Substitutions in a nanobody against a Chloroflexota ABM domain protein

The site on this target, an ABM domain-containing protein from Chloroflexota, posed a problem of mixed chemistry. Its strands, helices and loops put greasy, aromatic and charged side chains close together, and a binder has to cover nonpolar surface without leaving charges stranded.

Target sequence: MIARIWRGILRVNVSEDYLRHLGESVIPAYRAAEGNQSIHILLDAQGEFVTILLLSFWESRAALEAFRDPHKLASEAATVYEVAAAEKAAGA

Starting nanobody (VHH): DVQLQESGGGLVQAGGSLRLSCAASGSISIFFEMGWWRQAPGKEREFVARILGPDYIKLADSVKGRFTISIDSAENTLALQMNRLKPEDTAVYYCFADSERQYWGQGTQVTVSS

In silico complex, binder last:
């Protein structure tokens, strides 16, 4: 299992528009992708800024690489991880 | 300490095209918003186009269908393709980027002759 974390920082005054865009256009693209397990939007608002994380889980690196990412710039703002979580241990 | 540098401005006939470029001295991946604003003589600076995040593009109504904004990650540049230019598009065009602070370029003059 592969995790991908994309991180962005927005000013509050544009964050609502961007969150709507994520829900209407971006999240559906992730969910429709073969091998996508889940996609999560995480928010941390501090002062004038909102940090947004897109946390997605994938069956394999190949599935993630085949994904036509609507965040084409996000490939440089994202980090990919192998999941070595207790999920694998609990799966016995 | 990021610096933005515009290029590609100049004089063009009405109906013509120009492509503006904005080079950043640091990685453009740190910016969540990048865009273009313009200022005509005697007017306030006005919004032209922006990209929020990697994919959300918004254009001013006056330029929709004529202008296209894009980012080239390999060249670390923001571009504005301007087609079917009108005399009303004459202005100084400023590159803009925002992350934890706002950055502005020095501006590039675009002049559209009738």
């Amino acid at each position: 299992m592969i995790a991908r974390i994309w991180r962005g920082i927005l000013r509050v005054n544009v964050s609502e528009d961007y969150l709507r865009h994520l829900g209407e256009s971006v999240i559906p693209a992730y969910r429709a992708a073969e091998g996508n397990q889940s996609i999560h939007i995480l928010l941390d608002a501090q002062g004038e800024f909102v940090t947004i994380l897109l946390l997605s889980f994938w069956e394999s690196r190949a599935a993630l690489e085949a994904f036509r990412d609507p965040h084409k710039l996000a490939s440089e703002a994202a980090t990919v991880y192998e999941v070595a979580a207790a999920e694998k241990a609990a799966g016995a | 300490d990021v610096q933005l540098q515009e290029s590609g401005g100049g004089l063009v006939q009405a109906g013509g095209s120009l492509r503006l470029s904005c080079a950043a001295s640091g990685s453009i991946s740190i910016f969540f918003e990048m865009g273009w604003w313009r200022q005509a003589p005697g007017k306030e600076r006005e919004f032209v186009a922006r990209i929020l995040g990697p994919d959300y593009i918004k254009l001013a109504d006056s330029v929709k269908g004529r202008f296209t904004i894009s980012i080239d990650s390999a060249e670390n540049t923001l571009a504005l393709q301007m087609n079917r230019l009108k005399p009303e598009d004459t202005a100084v065009y400023y590159c803009f980027a925002d992350s934890e602070r706002q950055y502005w370029g020095q501006g590039t003059q675009v002049t559209v002759s009738s």

The structures and binding outcomes below all came from computation, and none was measured. Residues are numbered sequentially along each chain, without an antibody numbering scheme. Each variant was built on and compared with the best design so far, called the working design. Initially that was the starting nanobody, which had no reliable docked position.

1. With Arg50 to Phe in CDR2, the target was predicted to be engaged less well. The substitution traded a positive charge for an aromatic ring, but neither version docked convincingly, so no contact explained the decline.

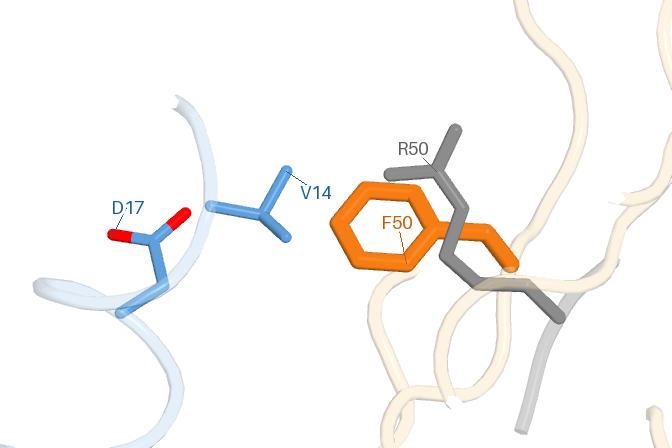
Arg50 to Phe near target Val14 and Asp17, with the old side chain gray, the new one orange and target residues blue. These views use one predicted model apiece and draw its polar contacts as dashes; the text goes by what most predictions agree on, which may be fewer bonds.

2. Relative to the working design, Tyr56 to Leu in CDR2 left the predicted association about the same. With both placements uncertain, this said little about what the position needed. Tyr56 stayed.

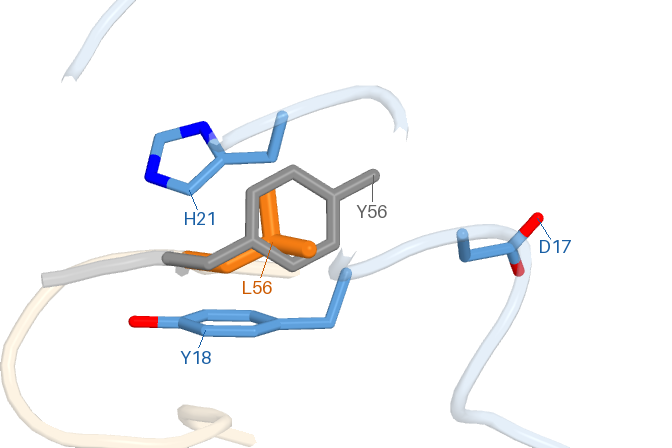
Tyr56 to Leu, with target Asp17, Tyr18 and His21.

3. The model suggested that Arg101 to Asn in CDR3 tightened binding. The nanobody now settled into a credible position, with Asn101 just brushing Arg11 on a target strand. So light a contact hardly explained the gain, though removing a positive charge near that arginine may have eased repulsion. This became the working design.

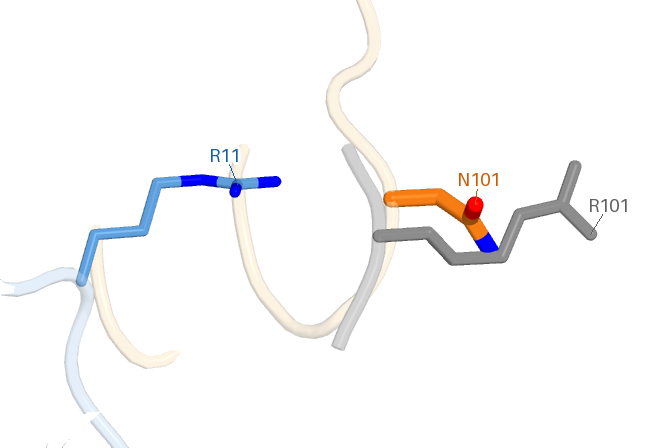
Arg101 to Asn, with target Arg11.

4. In the variant with Tyr56 to Asn and Lys58 to Tyr, both in CDR2, the predicted interaction was greatly weakened. Tyr56 had packed against the target's helical Tyr18 and His21, while Lys58 formed a salt bridge with target Asp17. The variant gave up both the ring at 56 and the charge at 58 and no longer docked reliably; either loss could have been responsible.

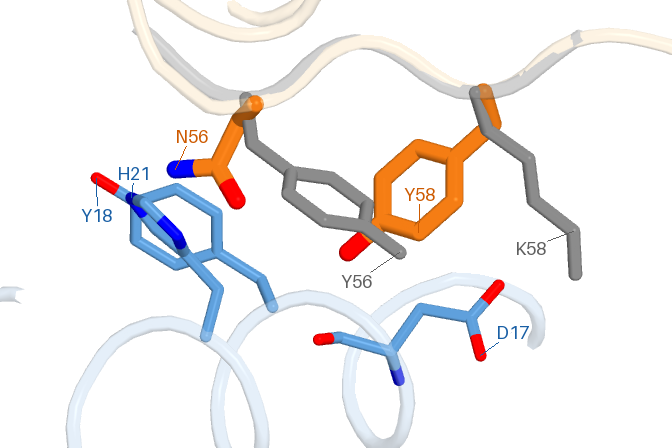
Tyr56 to Asn and Lys58 to Tyr, laid onto the earlier pose, with target Asp17, Tyr18 and His21.

5. Once Arg50 was changed to Gln, the binder was predicted to hold the target more loosely. Arg50 had only grazed Val14 in a target loop, yet the variant's placement became uncertain. Since Phe had also fared worse, the arginine may have contributed through its charge or by supporting the binder's own structure.

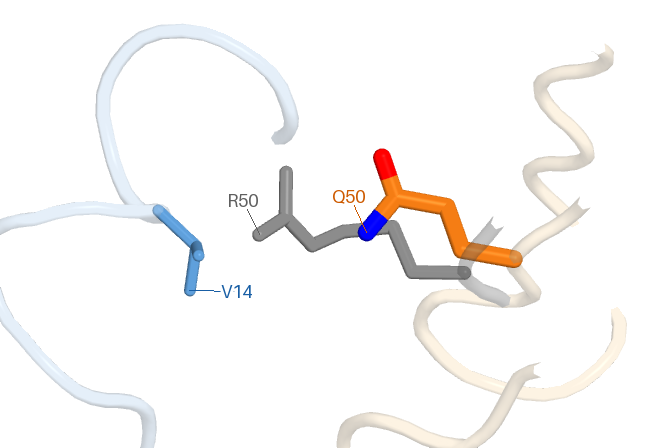
Arg50 to Gln, with target Val14.

6. Compared with the working design, the binder carrying Tyr56 to Arg showed a large loss of predicted affinity. No dependable docking remained, and this time the change at 56 stood alone. A flexible, charged chain was probably a poor replacement for a flat ring lying against target Tyr18 and His21.

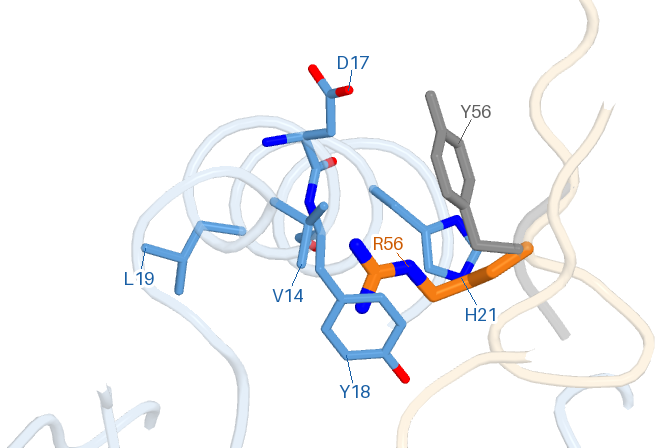
Tyr56 to Arg, laid onto the earlier pose, with target residues including Asp17, Tyr18 and His21.

7. With Ser99 to Tyr in CDR3, modelled engagement of the target was poorer. Ser99 had made only glancing contact with target Arg11 and Phe49, and the variant could not be placed with confidence. The much larger ring may have disturbed the loop's shape, though the contacts did not show this.

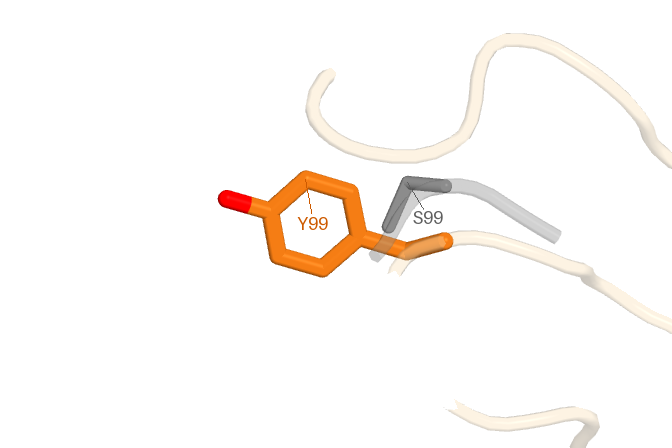
Ser99 to Tyr, with no target residue close enough to be drawn.

8. Tyr56 to Lys together with Ser99 to Ala sharply weakened the predicted association. The docking again became unreliable. Losing the ring against target Tyr18 and His21 was the likelier cause, given the result with Arg56, but the removal of the Ser99 hydroxyl was not tested separately.

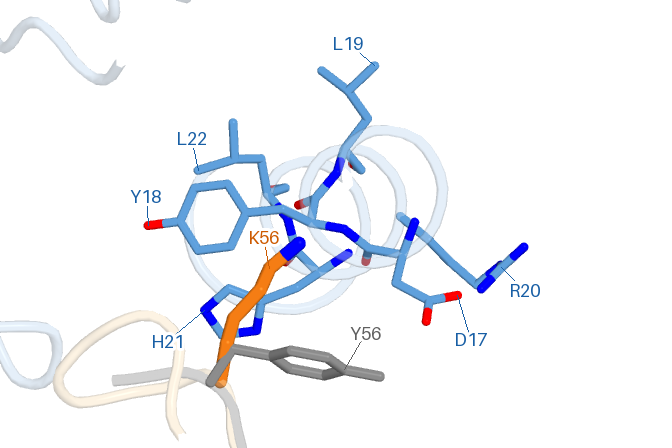
Tyr56 to Lys, laid onto the earlier pose, with target residues including Asp17, Tyr18, Arg20 and His21.

9. Modelling suggested that Leu52 to Lys in CDR2 loosened binding greatly. Leu52 had rested on target Val14 and Tyr18, whereas the lysine variant found no convincing position. Burying a charge against such nonpolar surface costs hydration energy, which plausibly accounted for the drop.

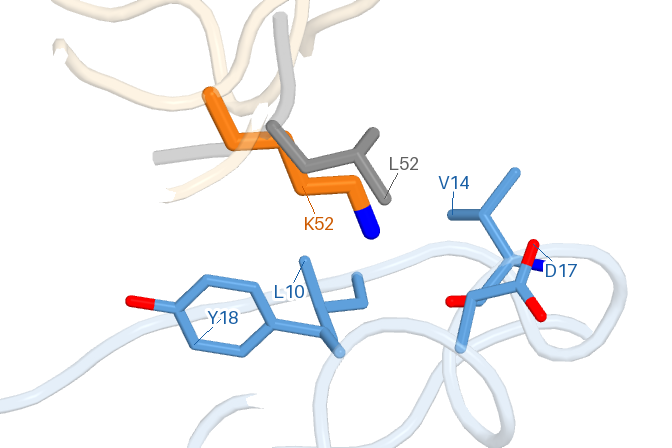
Leu52 to Lys, laid onto the earlier pose, with target Leu10, Val14, Asp17 and Tyr18.

10. In the variant with Leu52 to Val and Tyr56 to Leu, the computed interaction was weakened. Both replacements were hydrophobic but smaller, and the docking became uncertain. The decline was milder than with charges at these positions, suggesting that nonpolar character helped but that reach toward target Val14, Tyr18 and His21 also mattered.

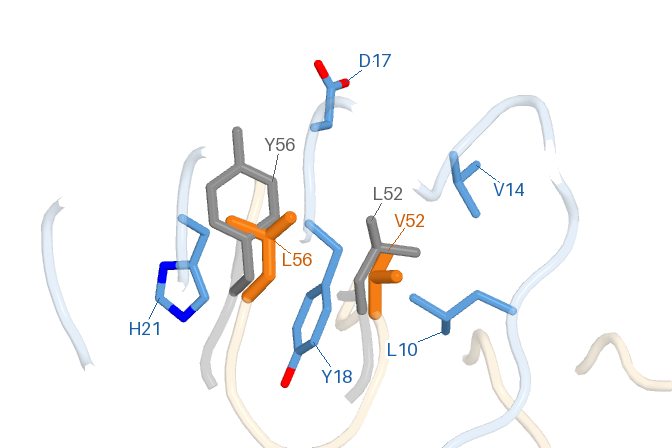
Leu52 to Val and Tyr56 to Leu, with target Leu10, Val14, Asp17, Tyr18 and His21.

11. Once Glu33 to Asp in CDR1 and Pro54 to Trp in CDR2 were introduced, the binder was predicted to bind much more tightly. Pro54 had packed on target loop residue Leu73, and the larger Trp54 reached Ala74 as well. Asp33 lightly touched target Leu10 and Val14, where Glu33 had brushed only Val14. Elsewhere, binder Phe32 gained packing on target Ala77, and binder Glu100 on target Phe49. Broader nonpolar coverage was a reasonable explanation, though neither substitution could be credited alone. Both entered the working design.

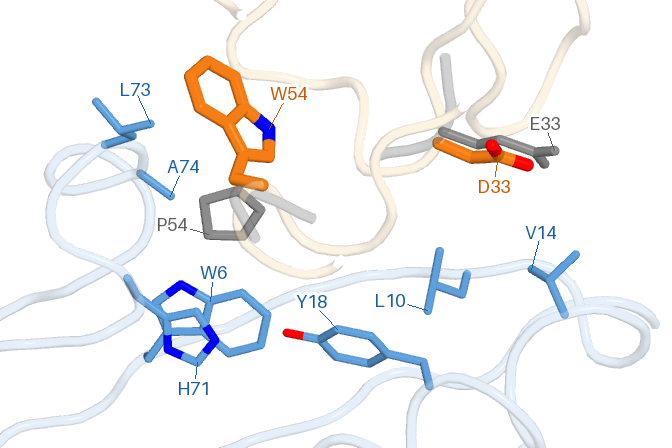
Pro54 to Trp and Glu33 to Asp, with target residues including Leu10, Val14, Leu73 and Ala74.

12. Against the new working design, the binder carrying Phe32 to Trp in CDR1 and Asn101 to Tyr showed a large fall in predicted affinity. Phe32 had covered the target strand from Trp6 to Leu10, plus Ala77. Trp32 kept most of this but lost Arg7 and Ala77, while Tyr101 made no steady contact. Binder Trp54 also lost target Ala74, and binder Glu100 lost both its packing on target Phe49 and its backbone hydrogen bond to target Arg11. Added bulk at either position may have shifted the loops.

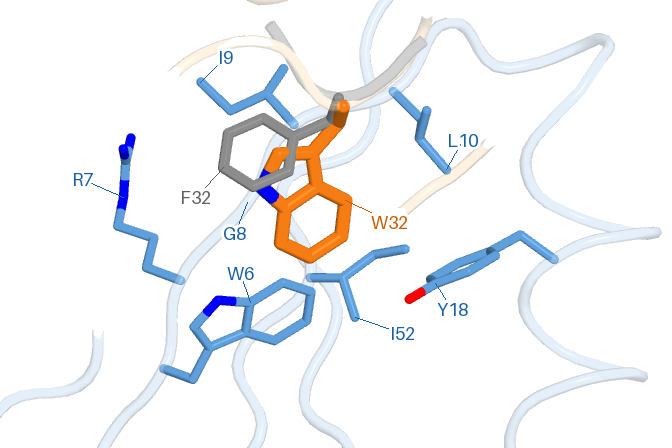
Phe32 to Trp, with target residues including Trp6, Arg7, Gly8, Ile9 and Leu10.

13. With Gly53 to Gln and Tyr56 to His in CDR2, predicted engagement was far worse. Gly53 had sat in faint contact with target Trp6, Tyr18 and His71, and Tyr56 had packed on target Asp17, Tyr18 and His21. The variant did not dock reliably. A polar amide may have suited those aromatic surroundings poorly, or histidine may have been too small and polar to replace tyrosine.

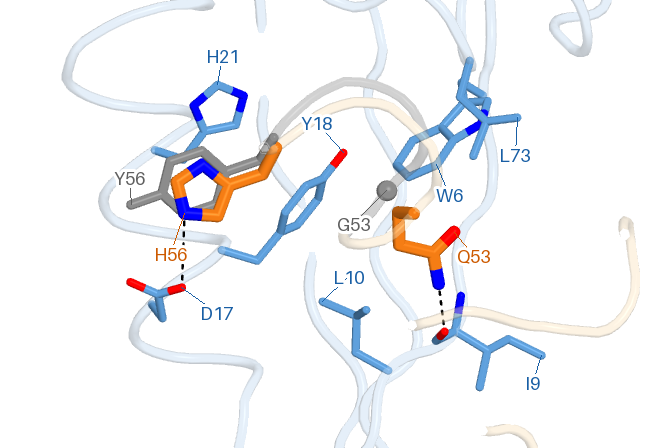
Gly53 to Gln and Tyr56 to His, with target residues including Trp6, Leu10, Tyr18 and His21.

14. Asp33 to Leu combined with Asp98 to Trp in CDR3 greatly weakened the modelled association. Asp98 had packed against target Arg11 and formed a salt bridge with it, whereas Asp33 only skimmed target Leu10 and Val14. No credible placement survived. Losing the charge partner for Arg11 was the more obvious suspect, but the two effects were not separated.

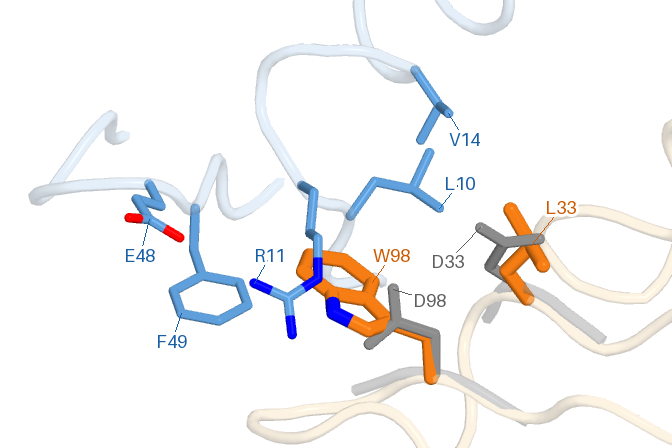
Asp98 to Trp and Asp33 to Leu, laid onto the earlier pose, with target residues including Leu10, Arg11, Val14 and Phe49.

15. The model suggested that Arg50 to Lys with Leu52 to Pro loosened binding severely. Leu52 had packed on target Val14, which Arg50 just reached, and the variant's position was uncertain. Lysine preserved the charge at 50, but proline shortens the side chain and restricts the backbone, so CDR2 may have lost its fit.

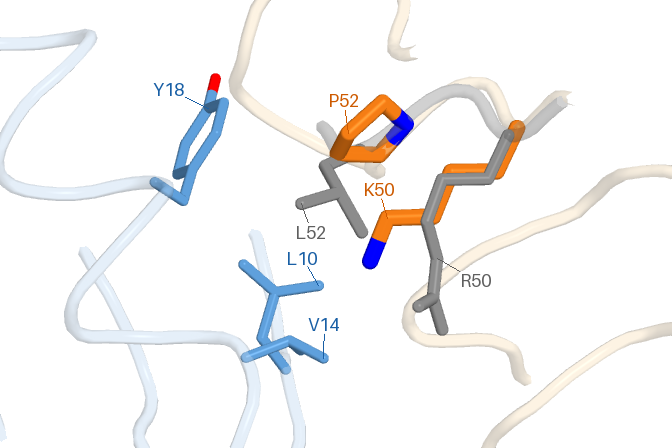
Leu52 to Pro and Arg50 to Lys, laid onto the earlier pose, with target Leu10, Val14 and Tyr18.

16. In the variant with Gly53 to Leu and Glu100 to Arg in CDR3, the predicted interaction was strengthened. Where glycine had hardly made contact, Leu53 packed on target Trp6, Gly8, Leu10 and Tyr18, apparently filling a nonpolar hollow. Arg100 kept the packing on target Phe49 and added Ile9. It also kept the hydrogen bond to target Arg11, a backbone interaction that does not depend on side-chain charge. Binder Phe32 left target Trp6, Gly8 and Ala77 and gained Phe49, while binder Leu52 picked up target Leu10 and binder Gln102 met target Arg11. The pair shared the credit and was carried forward.

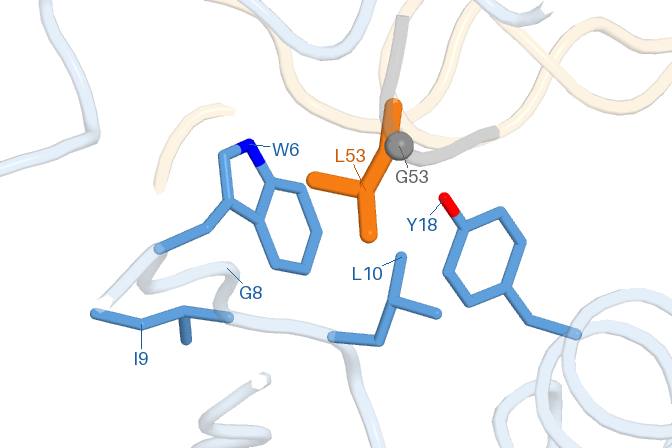
Gly53 to Leu, with target Trp6, Gly8, Ile9, Leu10 and Tyr18.

17. Once Arg50 to Tyr and Leu53 to Gly were made, the binder was expected to bind far more loosely. Tyr50 packed on target Val14 and hydrogen-bonded to target Asp17, but Gly53 gave up the leucine's packing. Binder Phe32 moved from target Phe49 back to Trp6 and Gly8, and binder Trp54 touched target Ala74 again. Binder Leu52 lost target Leu10, and binder Lys58 stopped packing on target Asp17. This fitted an important role for Leu53, although replacing Arg50 had been costly on its own before.

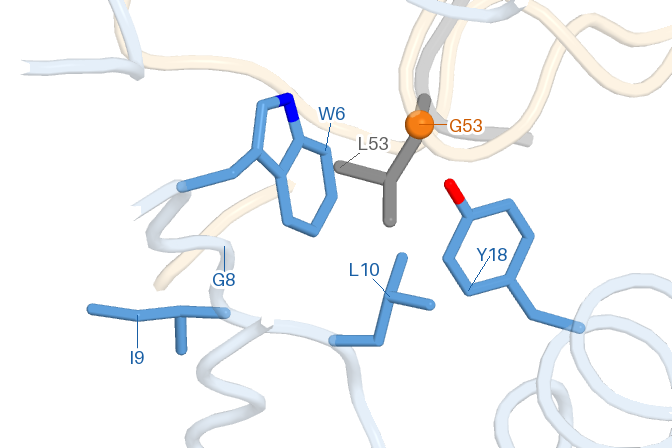
Leu53 to Gly, with target Trp6, Gly8, Ile9, Leu10 and Tyr18.

18. Compared with the working design, the binder carrying Arg100 to Phe and Gln102 to Glu in CDR3 showed a loss of predicted affinity. Phe100 retained the packing on target Ile9 and Phe49 and the backbone bond to target Arg11. Glu102 still lay against that arginine and added a salt bridge to it. The contacts therefore did not explain the decline.

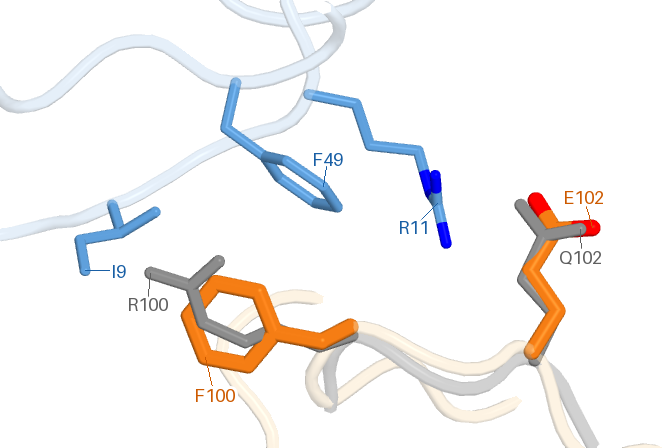
Arg100 to Phe and Gln102 to Glu, with target Ile9, Arg11 and Phe49.

19. With Asp55 to Trp in CDR2 and Asn101 to Lys, the target was predicted to be engaged less well. Asp55 had hydrogen-bonded to target Tyr18, His21 and His71. Trp55 extended the packing to target Val26 but lost the bonds to both histidines. Binder Leu52 also lost target Tyr18, and binder Lys58 its packing on target Asp17. Lys101 brushed target Arg11 as Asn101 had, but restored a positive charge there, so either substitution could have hurt.

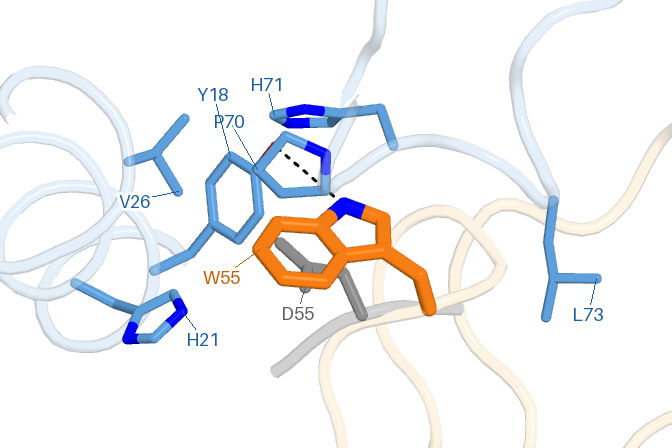
Asp55 to Trp, with target residues including Tyr18, His21, Val26, His71 and Leu73.

The best design overall was variant 16, which carried Glu33 to Asp, Gly53 to Leu, Pro54 to Trp, Glu100 to Arg and Arg101 to Asn. It was predicted to bind far better than the starting nanobody, with a confidently modelled interface.

Final sequence: DVQLQESGGGLVQAGGSLRLSCAASGSISIFFDMGWWRQAPGKEREFVARILLWDYIKLADSVKGRFTISIDSAENTLALQMNRLKPEDTAVYYCFADSRNQYWGQGTQVTVSS

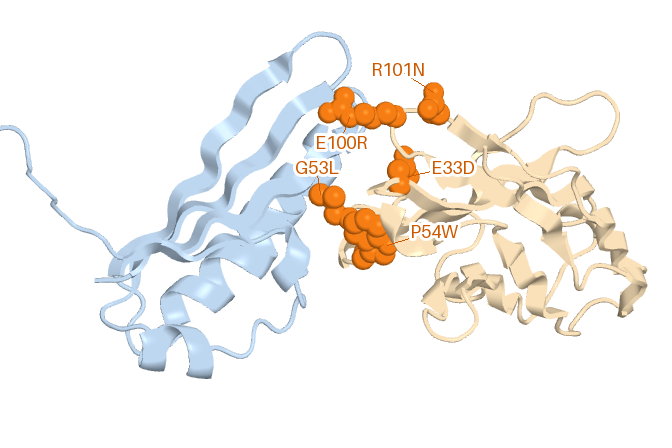
The whole final complex, with the target pale blue, the binder pale orange and side chains that differ from the start as orange spheres.

For this target, the predictions favored a nonpolar center flanked by matched polar groups. In the center, binder Phe32, Leu52 and Leu53 together covered target Trp6, Gly8, Ile9, Leu10, Val14, Tyr18 and Phe49. On the helical side, the preferred binder residues were Tyr56 against target Tyr18 and His21, Asp55 accepting hydrogen bonds from target Tyr18, His21 and His71, and Lys58 paired with target Asp17. On the strand side, target Arg11 was met by the charge of binder Asp98, the backbone of Arg100 and packing from Gln102, while the Arg100 side chain lay on target Ile9 and Phe49.

The predictions also favored keeping binder Arg50, Ser99 and a small neutral residue at 101, despite their faint contacts. Asp33 and Trp54 were worth retaining as a pair, though neither was among the final interface's main contacts. They argued against positive charges at binder positions 52 and 56 and, less firmly because the substitutions came in pairs, against glycine or glutamine at 53 and tryptophan at 32, 55 or 98.